The Tsi6 family immunity protein from Thalassolituus poses a problem of mixed chemistry: the site combines an acidic helical face with hydrophobic side chains and a loop whose backbone offers hydrogen bonds.

Target sequence, possibly a single domain: MSDYNEKYDLLVSSAVAALEELKKFENQGSSYPWVESIKNQIEFIKTHAENRKNPVKELGNGKTFNYGIVSSRNLTSPDEEVLKDKLDDVTENLQNVWDD

Starting antibody Fv: VH: QVQLQQPGAELVKPGASVKLSCKASGYPIAYFPMNWVKQRPGQGLEWIGNILALAGSIHYNEKFKNKATLTVDTSSSTAYMQLSSLTSDDSAVYYCANEGKNKAYWGQGTLVTVSA VL: DIVMTQAAPSVPVTPGESVSISCRSSKSVVRSNGNTKLYWFLQRPGQSPQLLIYRASNRASGVPDRFSGSGSGTAFTLRISRVEAEDVGVYYCLQTVQPPYTFGAGTKLELK

This is the structural model for those sequences.
Amino acid sequence: MSDYNEKYDLLVSSAVAALEELKKFENQGSSYPWVESIKNQIEFIKTHAENRKNPVKELGNGKTFNYGIVSSRNLTSPDEEVLKDKLDDVTENLQNVWDD
Amino acid sequence: QVQLQQPGAELVKPGASVKLSCKASGYPIAYFPMNWVKQRPGQGLEWIGNILALAGSIHYNEKFKNKATLTVDTSSSTAYMQLSSLTSDDSAVYYCANEGKNKAYWGQGTLVTVSA
Amino acid sequence: DIVMTQAAPSVPVTPGESVSISCRSSKSVVRSNGNTKLYWFLQRPGQSPQLLIYRASNRASGVPDRFSGSGSGTAFTLRISRVEAEDVGVYYCLQTVQPPYTFGAGTKLELK
């Protein structure tokens, strides 16, 4: 019980941290398509994890998240490493719930 | 249950290339890093690199970046490592290994023998 | 690169004794989220490596409770209480906090 809730709490927490970091890319009054793509994926993960639903299953058969690919193609400066690190945290926590 | 299946042995000639396979079952290969590890007879473990399809990332140990090429075919749940321009120094056991939830699964290794 | 040092290349033991195996890293192996990316493996003769300890102190599934891991930051210890014959082999530490991932050189546990 507590391990089950803890996994989803950690996933929610990492998703929140990633979304907060993504706001820095939006602060100049623009939202690039790649930022929106990552944001939509992380919000999907957060929402389902808040409801204790496995986001990998909720995404549907034959689909996979790709926020990592999108981020690696677009995050090229040292200042952007914080966002990459937060997205890696989401990936690690997602790996802990995949088989629920 | 998670399993990583590797062929037991490959005999190859110097200068050739070989493509080693690692078939995963029991988990979604795209969501977990697949690592490759070299071990020469009687020696320690040496990390070659890994590939994670979800993150769109491939990392190589600098020592191997001109020797090894890592790919994953998610539809067949199989990871591959191609070793090029083989020399006797490449004769070793090569393992694939993943990092699971609270486990890490290793294949049984492929013994590559480079011989004229 | 993070260098992982296992100072003892081998440790002879008598069955029933307790032993500790050390591993030091040249840099912290703790991620920003607090997770310690330090792992211990056992490779028995003729076998592939087997995970013993993940994230410094957590026993992998099926590993006997006589194995325990401790440490933080850059200094880590694997303890084996009441060593048994099946514990012989080479013990490796591994960091996965940053590429290239690096193993220690191994510590061979041998029965006297």
């Amino acid at each position: 019980m507590s391990d089950y809730n803890e996994k989803y709490d950690l996933l929610v927490s990492s998703a929140v941290a990633a979304l907060e970091e993504l706001k820095k890319f939006e602060n100049q009054g623009s939202s690039y398509p790649w930022v929106e793509s990552i944001k939509n994926q992380i919000e999907f993960i957060k929402t389902h994890a808040e409801n204790r639903k496995n986001p990998v299953k909720e995404l549907g058969n034959g689909k996979t998240f790709n926020y990592g690919i999108v981020s690696s193609r677009n995050l090229t400066s040292p200042d952007e490493e914080v966002l990459k690190d937060k997205l890696d945290d989401v990936t690690e926590n997602l790996q802990n719930v995949w088989d629920d | 249950q998670v399993q990583l299946q590797q062929p037991g042995a490959e005999l190859v000639k110097p200068g050739a290339s070989v493509k080693l396979s690692c078939k995963a079952s029991g988990y979604p290969i795209a969501y977990f890093p697949m690592n490759w590890v070299k071990q020469r007879p009687g020696q320690g473990l040496e990390w070659i690199g890994n590939i994670l399809a979800l993150a769109g990332s491939i990392h190589y140990n600098e020592k191997f970046k001109n020797k090894a090429t890592l790919t994953v075919d998610t539809s067949s749940s199989t990871a591959y490592m191609q070793l090029s321009s083989l020399t006797s120094d490449d004769s070793a056991v090569y393992y694939c290994a993943n990092e699971g939830k609270n486990k890490a699964y290793w294949g049984q290794g492929t013994l590559v023998t480079v011989s004229a | 690169d993070i260098v992982m040092t296992q100072a003892a290349p081998s440790v002879p033991v008598t069955p029933g004794e307790s032993v500790s195996i050390s591993c030091r890293s040249s840099k912290s192996v703790v991620r920003s989220n607090g997770n310690t990316k330090l792992y211990w493996f056992l490779q028995r003769p003729g076998q592939s490596p087997q995970l013993l300890i993940y994230r410094a102190s957590n026993r992998a599934s099926g590993v006997p409770d006589r194995f325990s891991g401790s440490g933080s930051g850059t200094a880590f210890t694997l303890r084996i209480s009441r060593v048994e014959a099946e514990d012989v082999g080479v013990y490796y530490c591994l960091q996965t906090v940053q590429p290239p991932y690096t193993f220690g050189a191994g510590t061979k546990l041998e029965l006297k």

All structures and outcomes here came from computational prediction and may not match real binding. Antibody residues carry H: (heavy) or L: (light), target residues have no prefix, and numbering is sequential along each chain.

The first step was H:Y27M in CDR-H1, where the tyrosine had no assignable contacts because the starting design could not be placed reliably on the target. It was predicted to be neutral. The placement remained uncertain, and the starting design stayed the current lead.

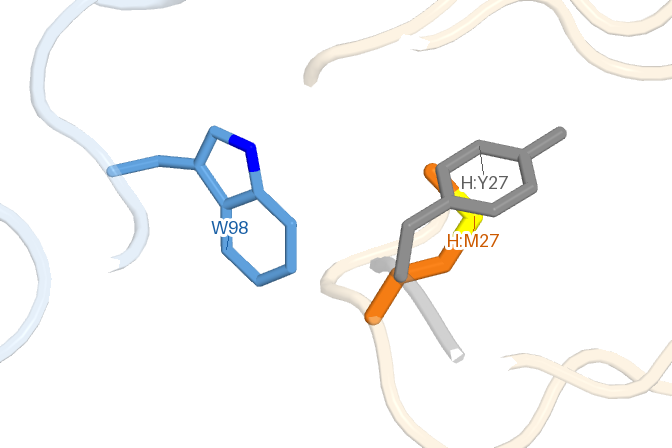
H:Y27M near W98, with the old side chain gray, the new one orange and target residues blue. Each close-up shows one of several predicted models, with close polar atoms joined by dashes; the text goes by what most predictions agree on, which may be fewer bonds.

H:G100R gave a long, positive side chain to a CDR-H3 position that likewise had no defined contacts. The mutation was predicted to be strongly beneficial and became the current lead. The complex now had a defined arrangement, with the arginine forming a salt bridge to the target's D100, which probably helped anchor it.

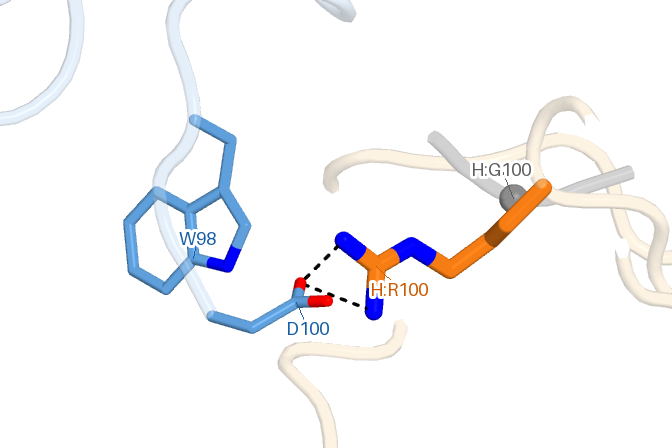
H:G100R with target residues W98 and D100.

Next came H:L52H, H:L54R and L:N33Y. In CDR-H2, H:L52 had grazed T91 and Q95, while H:L54 lay against V56 and L94 and shared a backbone hydrogen bond with F65. L:N33 had hydrogen-bonded to D89. The set was predicted to be strongly deleterious, leaving no reliable placement. A charge against that hydrophobic patch was one plausible cause among the three changes.

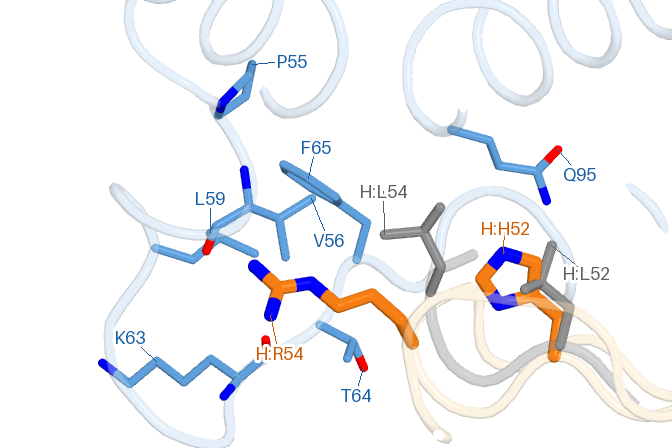
H:L54R and H:L52H laid onto the earlier design's pose, near V56, F65 and Q95.

H:P28L, H:G56F and L:R31K altered a proline resting on W98, a glycine with backbone bonds to F65 and I69, and an arginine that bonded to the D85 backbone and formed salt bridges with D89 and E92. Together they were predicted to be highly deleterious, and the docking became uncertain. Phenylalanine may have crowded the backbone pairing, or lysine may have failed to span several partners.

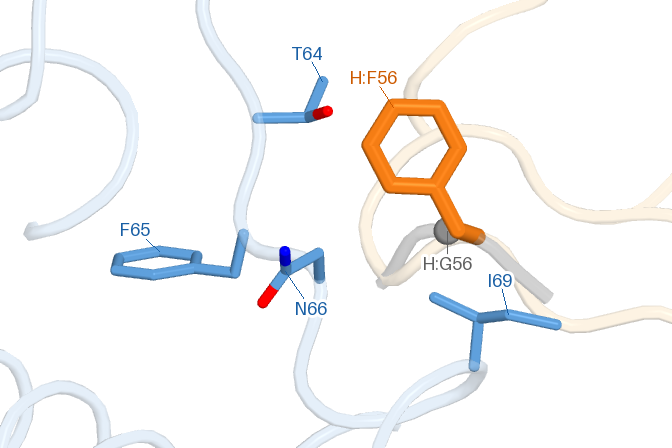
H:G56F beside T64, F65, N66 and I69.

H:K101L replaced a CDR-H3 lysine that only brushed N96. It too was predicted to be strongly deleterious, with no dependable pose. So light a contact did not explain this, though positive charge near an acidic surface may have mattered.

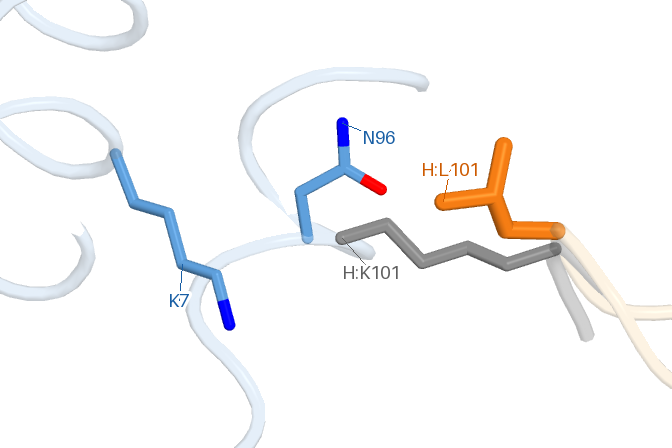
H:K101L laid onto the earlier design's pose, near K7 and N96.

In CDR-H1, H:F32R exchanged a ring that lay against Q95 and W98. The prediction was beneficial, making this the current lead. Arginine kept the Q95 contact and added a salt bridge to D99, probably because it offered both a long stem and a charged tip. H:P33 and H:L54 also gained contact with Q95, while the hydrogen bonds from H:Y31 to Q95 and L:N33 to D89 disappeared.

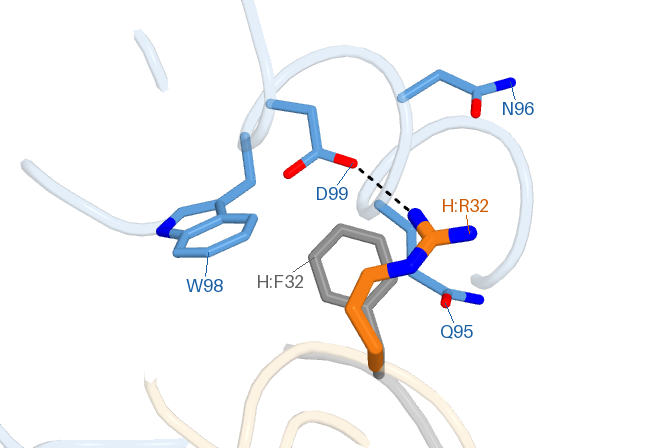
H:F32R among Q95, N96, W98 and D99.

The following step combined H:R32Y, H:L54N and L:K37R. It replaced the new partner of D99, the leucine against V56, L94 and Q95, and a CDR-L1 lysine paired with E92. It was predicted to be severely deleterious, and the model could no longer place the antibody. Losing both a charge and a hydrophobic contact seemed a likelier cause than the conservative light-chain swap.

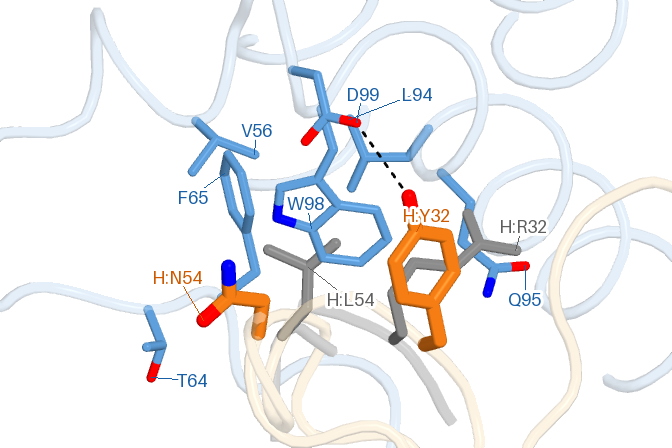
H:L54N and H:R32Y near V56, L94, Q95 and D99.

H:L54M, H:S57T and L:S32I changed the same leucine and two serines that lightly touched G68 and D89, respectively. The combination was predicted to be deleterious. Methionine preserved the leucine's contacts and threonine still grazed G68, but isoleucine found no stable partner. These small differences did not clearly account for the decline.

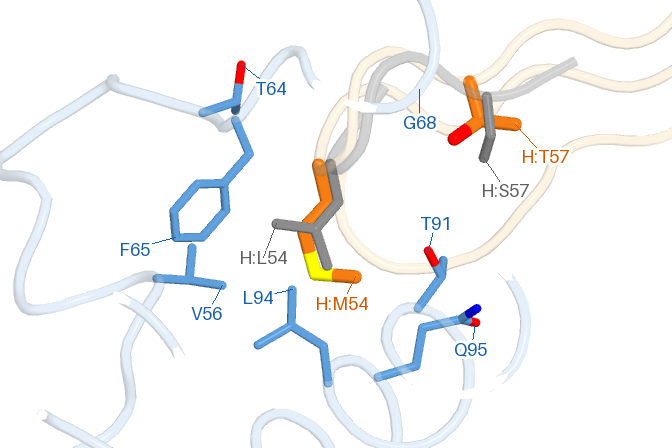
H:L54M and H:S57T near V56, G68, L94 and Q95.

H:R32L and H:R100N removed both arginines then paired with D99, which also touched Q95 and W98, respectively. With them came H:A53P, at an alanine skimming T64 and F65. A strongly deleterious effect was predicted, without a credible pose. The lost salt bridges were an obvious suspect, although proline could also have distorted CDR-H2.

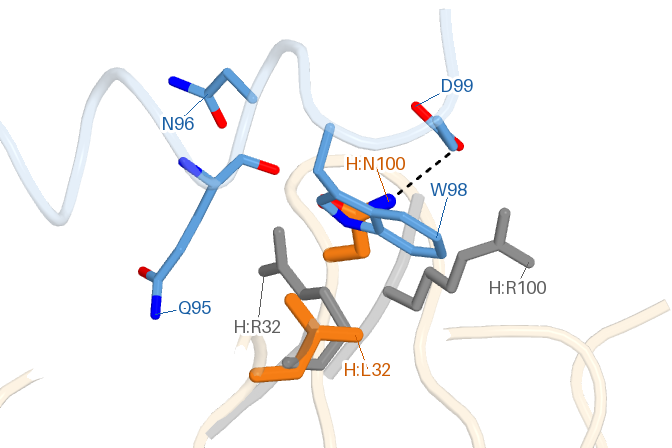
H:R32L and H:R100N near Q95, W98 and D99.

H:A55Q, H:S57H and L:S32N revisited the two serines near G68 and D89, along with an alanine that rested on Y67 and made backbone bonds to Y67 and G68. This step was predicted to be highly deleterious and left the binding mode unresolved. Larger side chains may have disturbed the close approach of the two backbones.

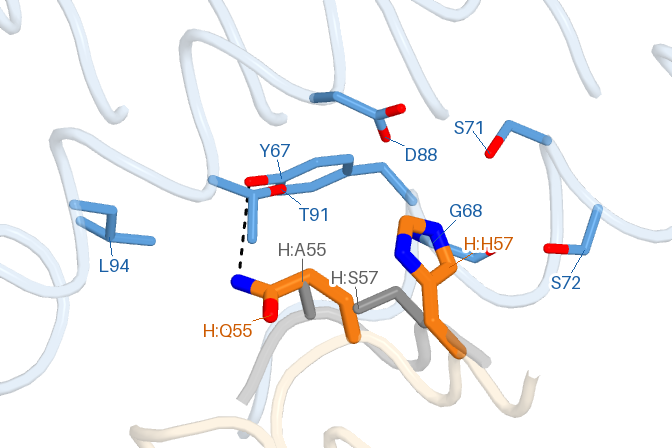
H:A55Q and H:S57H near Y67, G68 and T91.

L:K37E reversed the charge of the lysine paired with E92. The mutation was predicted to be deleterious. Glutamate made no lasting contact, consistent with repulsion from the acidic helix, and both the L:R31 bridge to D89 and the H:R32 contact with Q95 were lost.

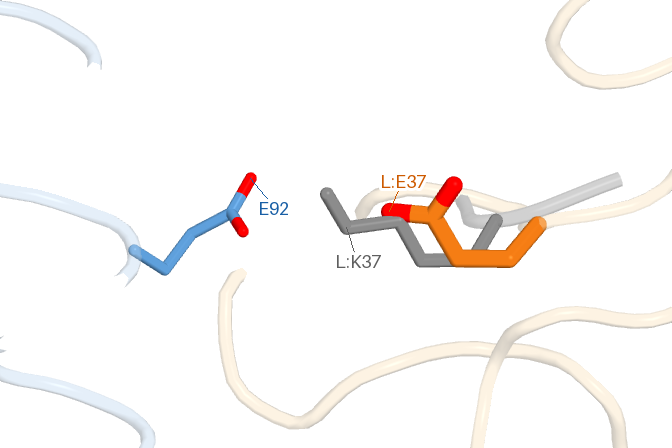
L:K37E opposite E92.

H:L54G stripped away the side chain that met V56, L94 and Q95. It was predicted to be strongly deleterious, and no firm placement survived. As a lone mutation, it suggested that this patch needed filling, though glycine may also have loosened the loop.

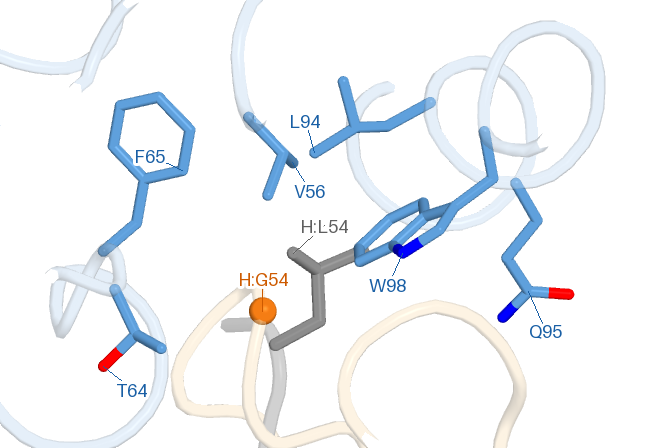
H:L54G with V56, F65, L94 and Q95.

H:R32N shortened and neutralized the residue that lay on Q95 and paired with D99. The predicted effect was deleterious. Asparagine only grazed Q95, and a regained bond from the H:Y31 backbone to Q95 apparently could not replace the salt bridge.

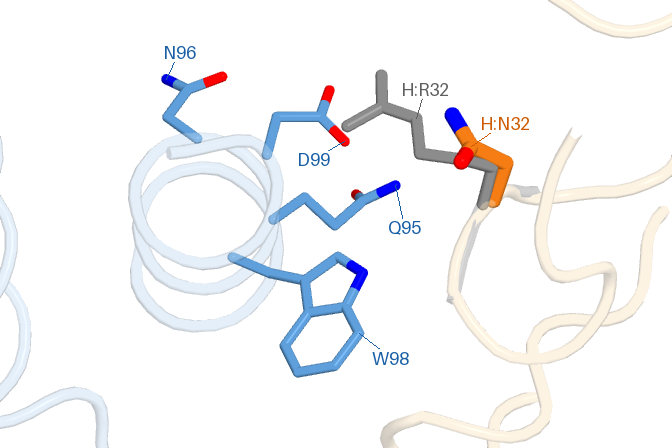
H:R32N among Q95, N96, W98 and D99.

H:A55L enlarged the alanine beside Y67 and G68. By itself it was predicted to be severely deleterious, leaving the pose undetermined. Added hydrophobic bulk seemed to fit poorly where the backbones met.

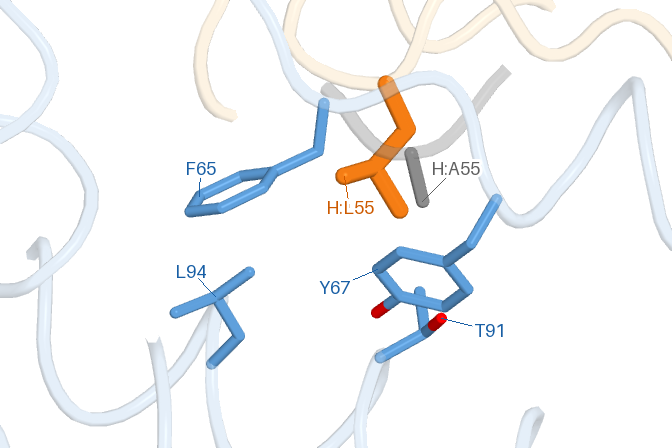
H:A55L near F65, Y67, T91 and L94.

H:A55F put a ring at that position, while H:R100S removed the arginine touching W98 and D99. The pair was predicted to be strongly deleterious, again without reliable docking. Either crowding or the missing charge could have been responsible.

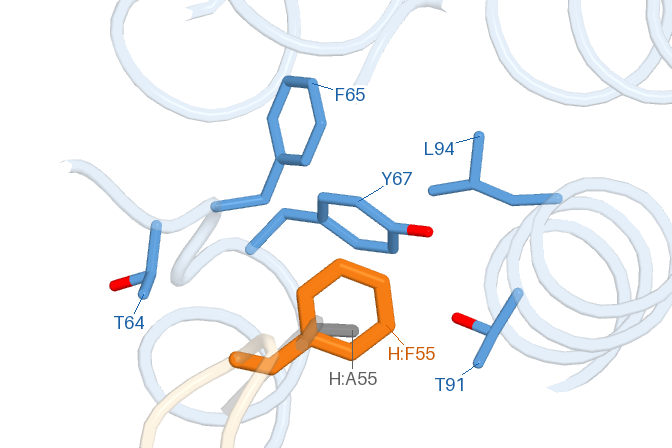
H:A55F near F65, Y67, T91 and L94.

H:A55D changed the same alanine on Y67, together with H:E99F at a CDR-H3 glutamate that had no steady target contact. This pair was predicted to be beneficial and became the current lead. Aspartate kept both backbone bonds, nestled against Y67, G68 and T91, and hydrogen-bonded to T91, suggesting that a short polar group suited the space. Phenylalanine made no stable contact, but removing the glutamate may have helped indirectly, so the credit could not be divided. H:R100 gained a bridge to E92 and contacts with Q95 and N96. Meanwhile H:R32 and H:P33 came away from Q95, and H:G56 lost its bond to I69.

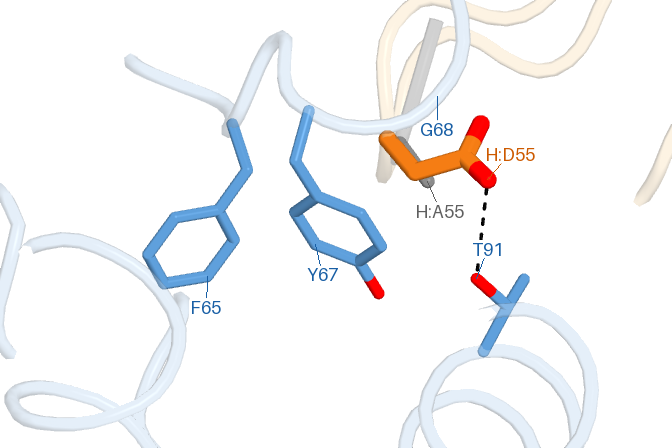
H:A55D with F65, Y67, G68 and T91.

H:G56V, H:I58L and H:R100H replaced the glycine bonded to F65, an isoleucine brushing I69, and the arginine engaging E92, Q95 and N96. They were predicted to be strongly deleterious. Valine contacted N66 and I69, its backbone bond moving to I69; leucine lost touch; and histidine only skimmed Q95, N96 and D99. H:D55 lost its Y67 backbone bond and its packing with T91, and H:K101 traded an N96 hydrogen bond for simple contact. Added bridges from L:R31 to D88 and L:K37 to E92 apparently did not offset the shifted loop and missing arginine.

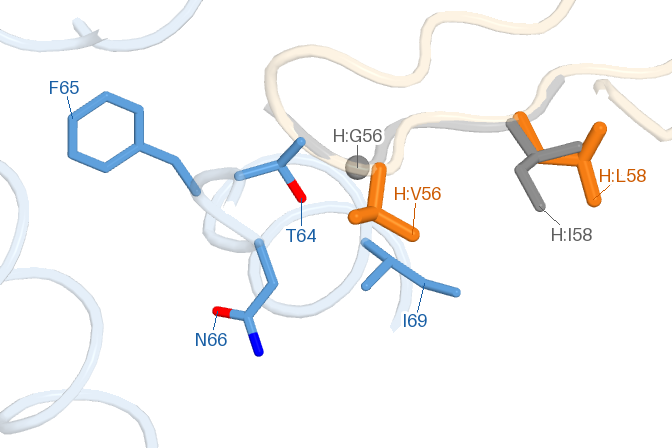
H:G56V and H:I58L near F65, N66 and I69.

H:A30K, H:A53V and L:K37R changed an alanine grazing T64, another whose backbone bonded to T64, and a lysine that had no steady partner in the current lead. The set was predicted to be beneficial and was carried forward. H:K30 lay against V56, H:V53 against T64, and L:R37 formed a salt bridge with E92, while H:Y27 gained contact with W98. Extra packing and charge pairing probably helped, but no mutation was tested alone, and L:K37R had also appeared in a deleterious combination.

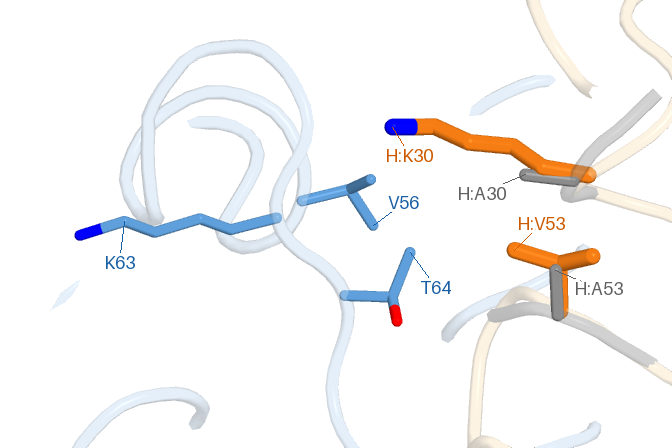
H:A53V and H:A30K near V56, K63 and T64.

That design was the best overall, predicted to be far better than the start and with a confidently modelled interface. It carried H:A30K, H:F32R, H:A53V, H:A55D, H:E99F, H:G100R and L:K37R.

Final sequence: VH: QVQLQQPGAELVKPGASVKLSCKASGYPIKYRPMNWVKQRPGQGLEWIGNILVLDGSIHYNEKFKNKATLTVDTSSSTAYMQLSSLTSDDSAVYYCANFRKNKAYWGQGTLVTVSA VL: DIVMTQAAPSVPVTPGESVSISCRSSKSVVRSNGNTRLYWFLQRPGQSPQLLIYRASNRASGVPDRFSGSGSGTAFTLRISRVEAEDVGVYYCLQTVQPPYTFGAGTKLELK

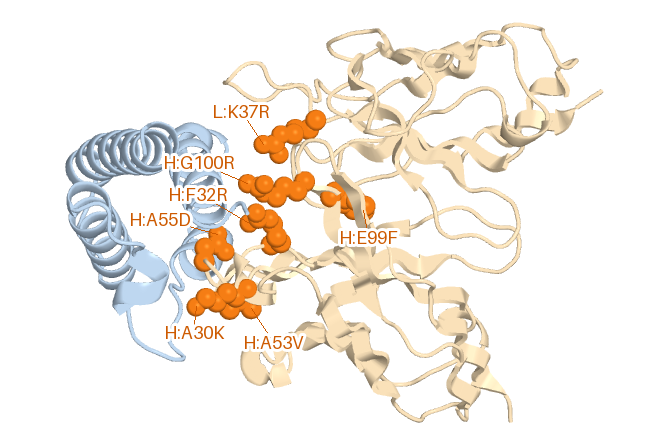
The whole final complex, with the target pale blue, the binder pale orange and side chains that differ from the start as orange spheres.

The predictions favored long, positive side chains toward the target's acidic residues: H:R32 and H:R100 at D99, L:R31 across D85, D89 and E92, and L:R37 at E92, with H:K101 retained beside N96. They favored leucine at H:54 against V56, L94 and Q95, and H:Y27, H:P28 and H:Y31 around W98. Along the backbone from F65 to G68, they preferred a short residue at H:55, with aspartate able to reach T91, and glycine at H:56. The changes to avoid were removing or reversing those positive charges, emptying the hydrophobic position at H:54, and adding hydrophobic bulk at H:55. Polar residues at H:54 and larger ones at H:56 also fared poorly, though they were only tried alongside other mutations.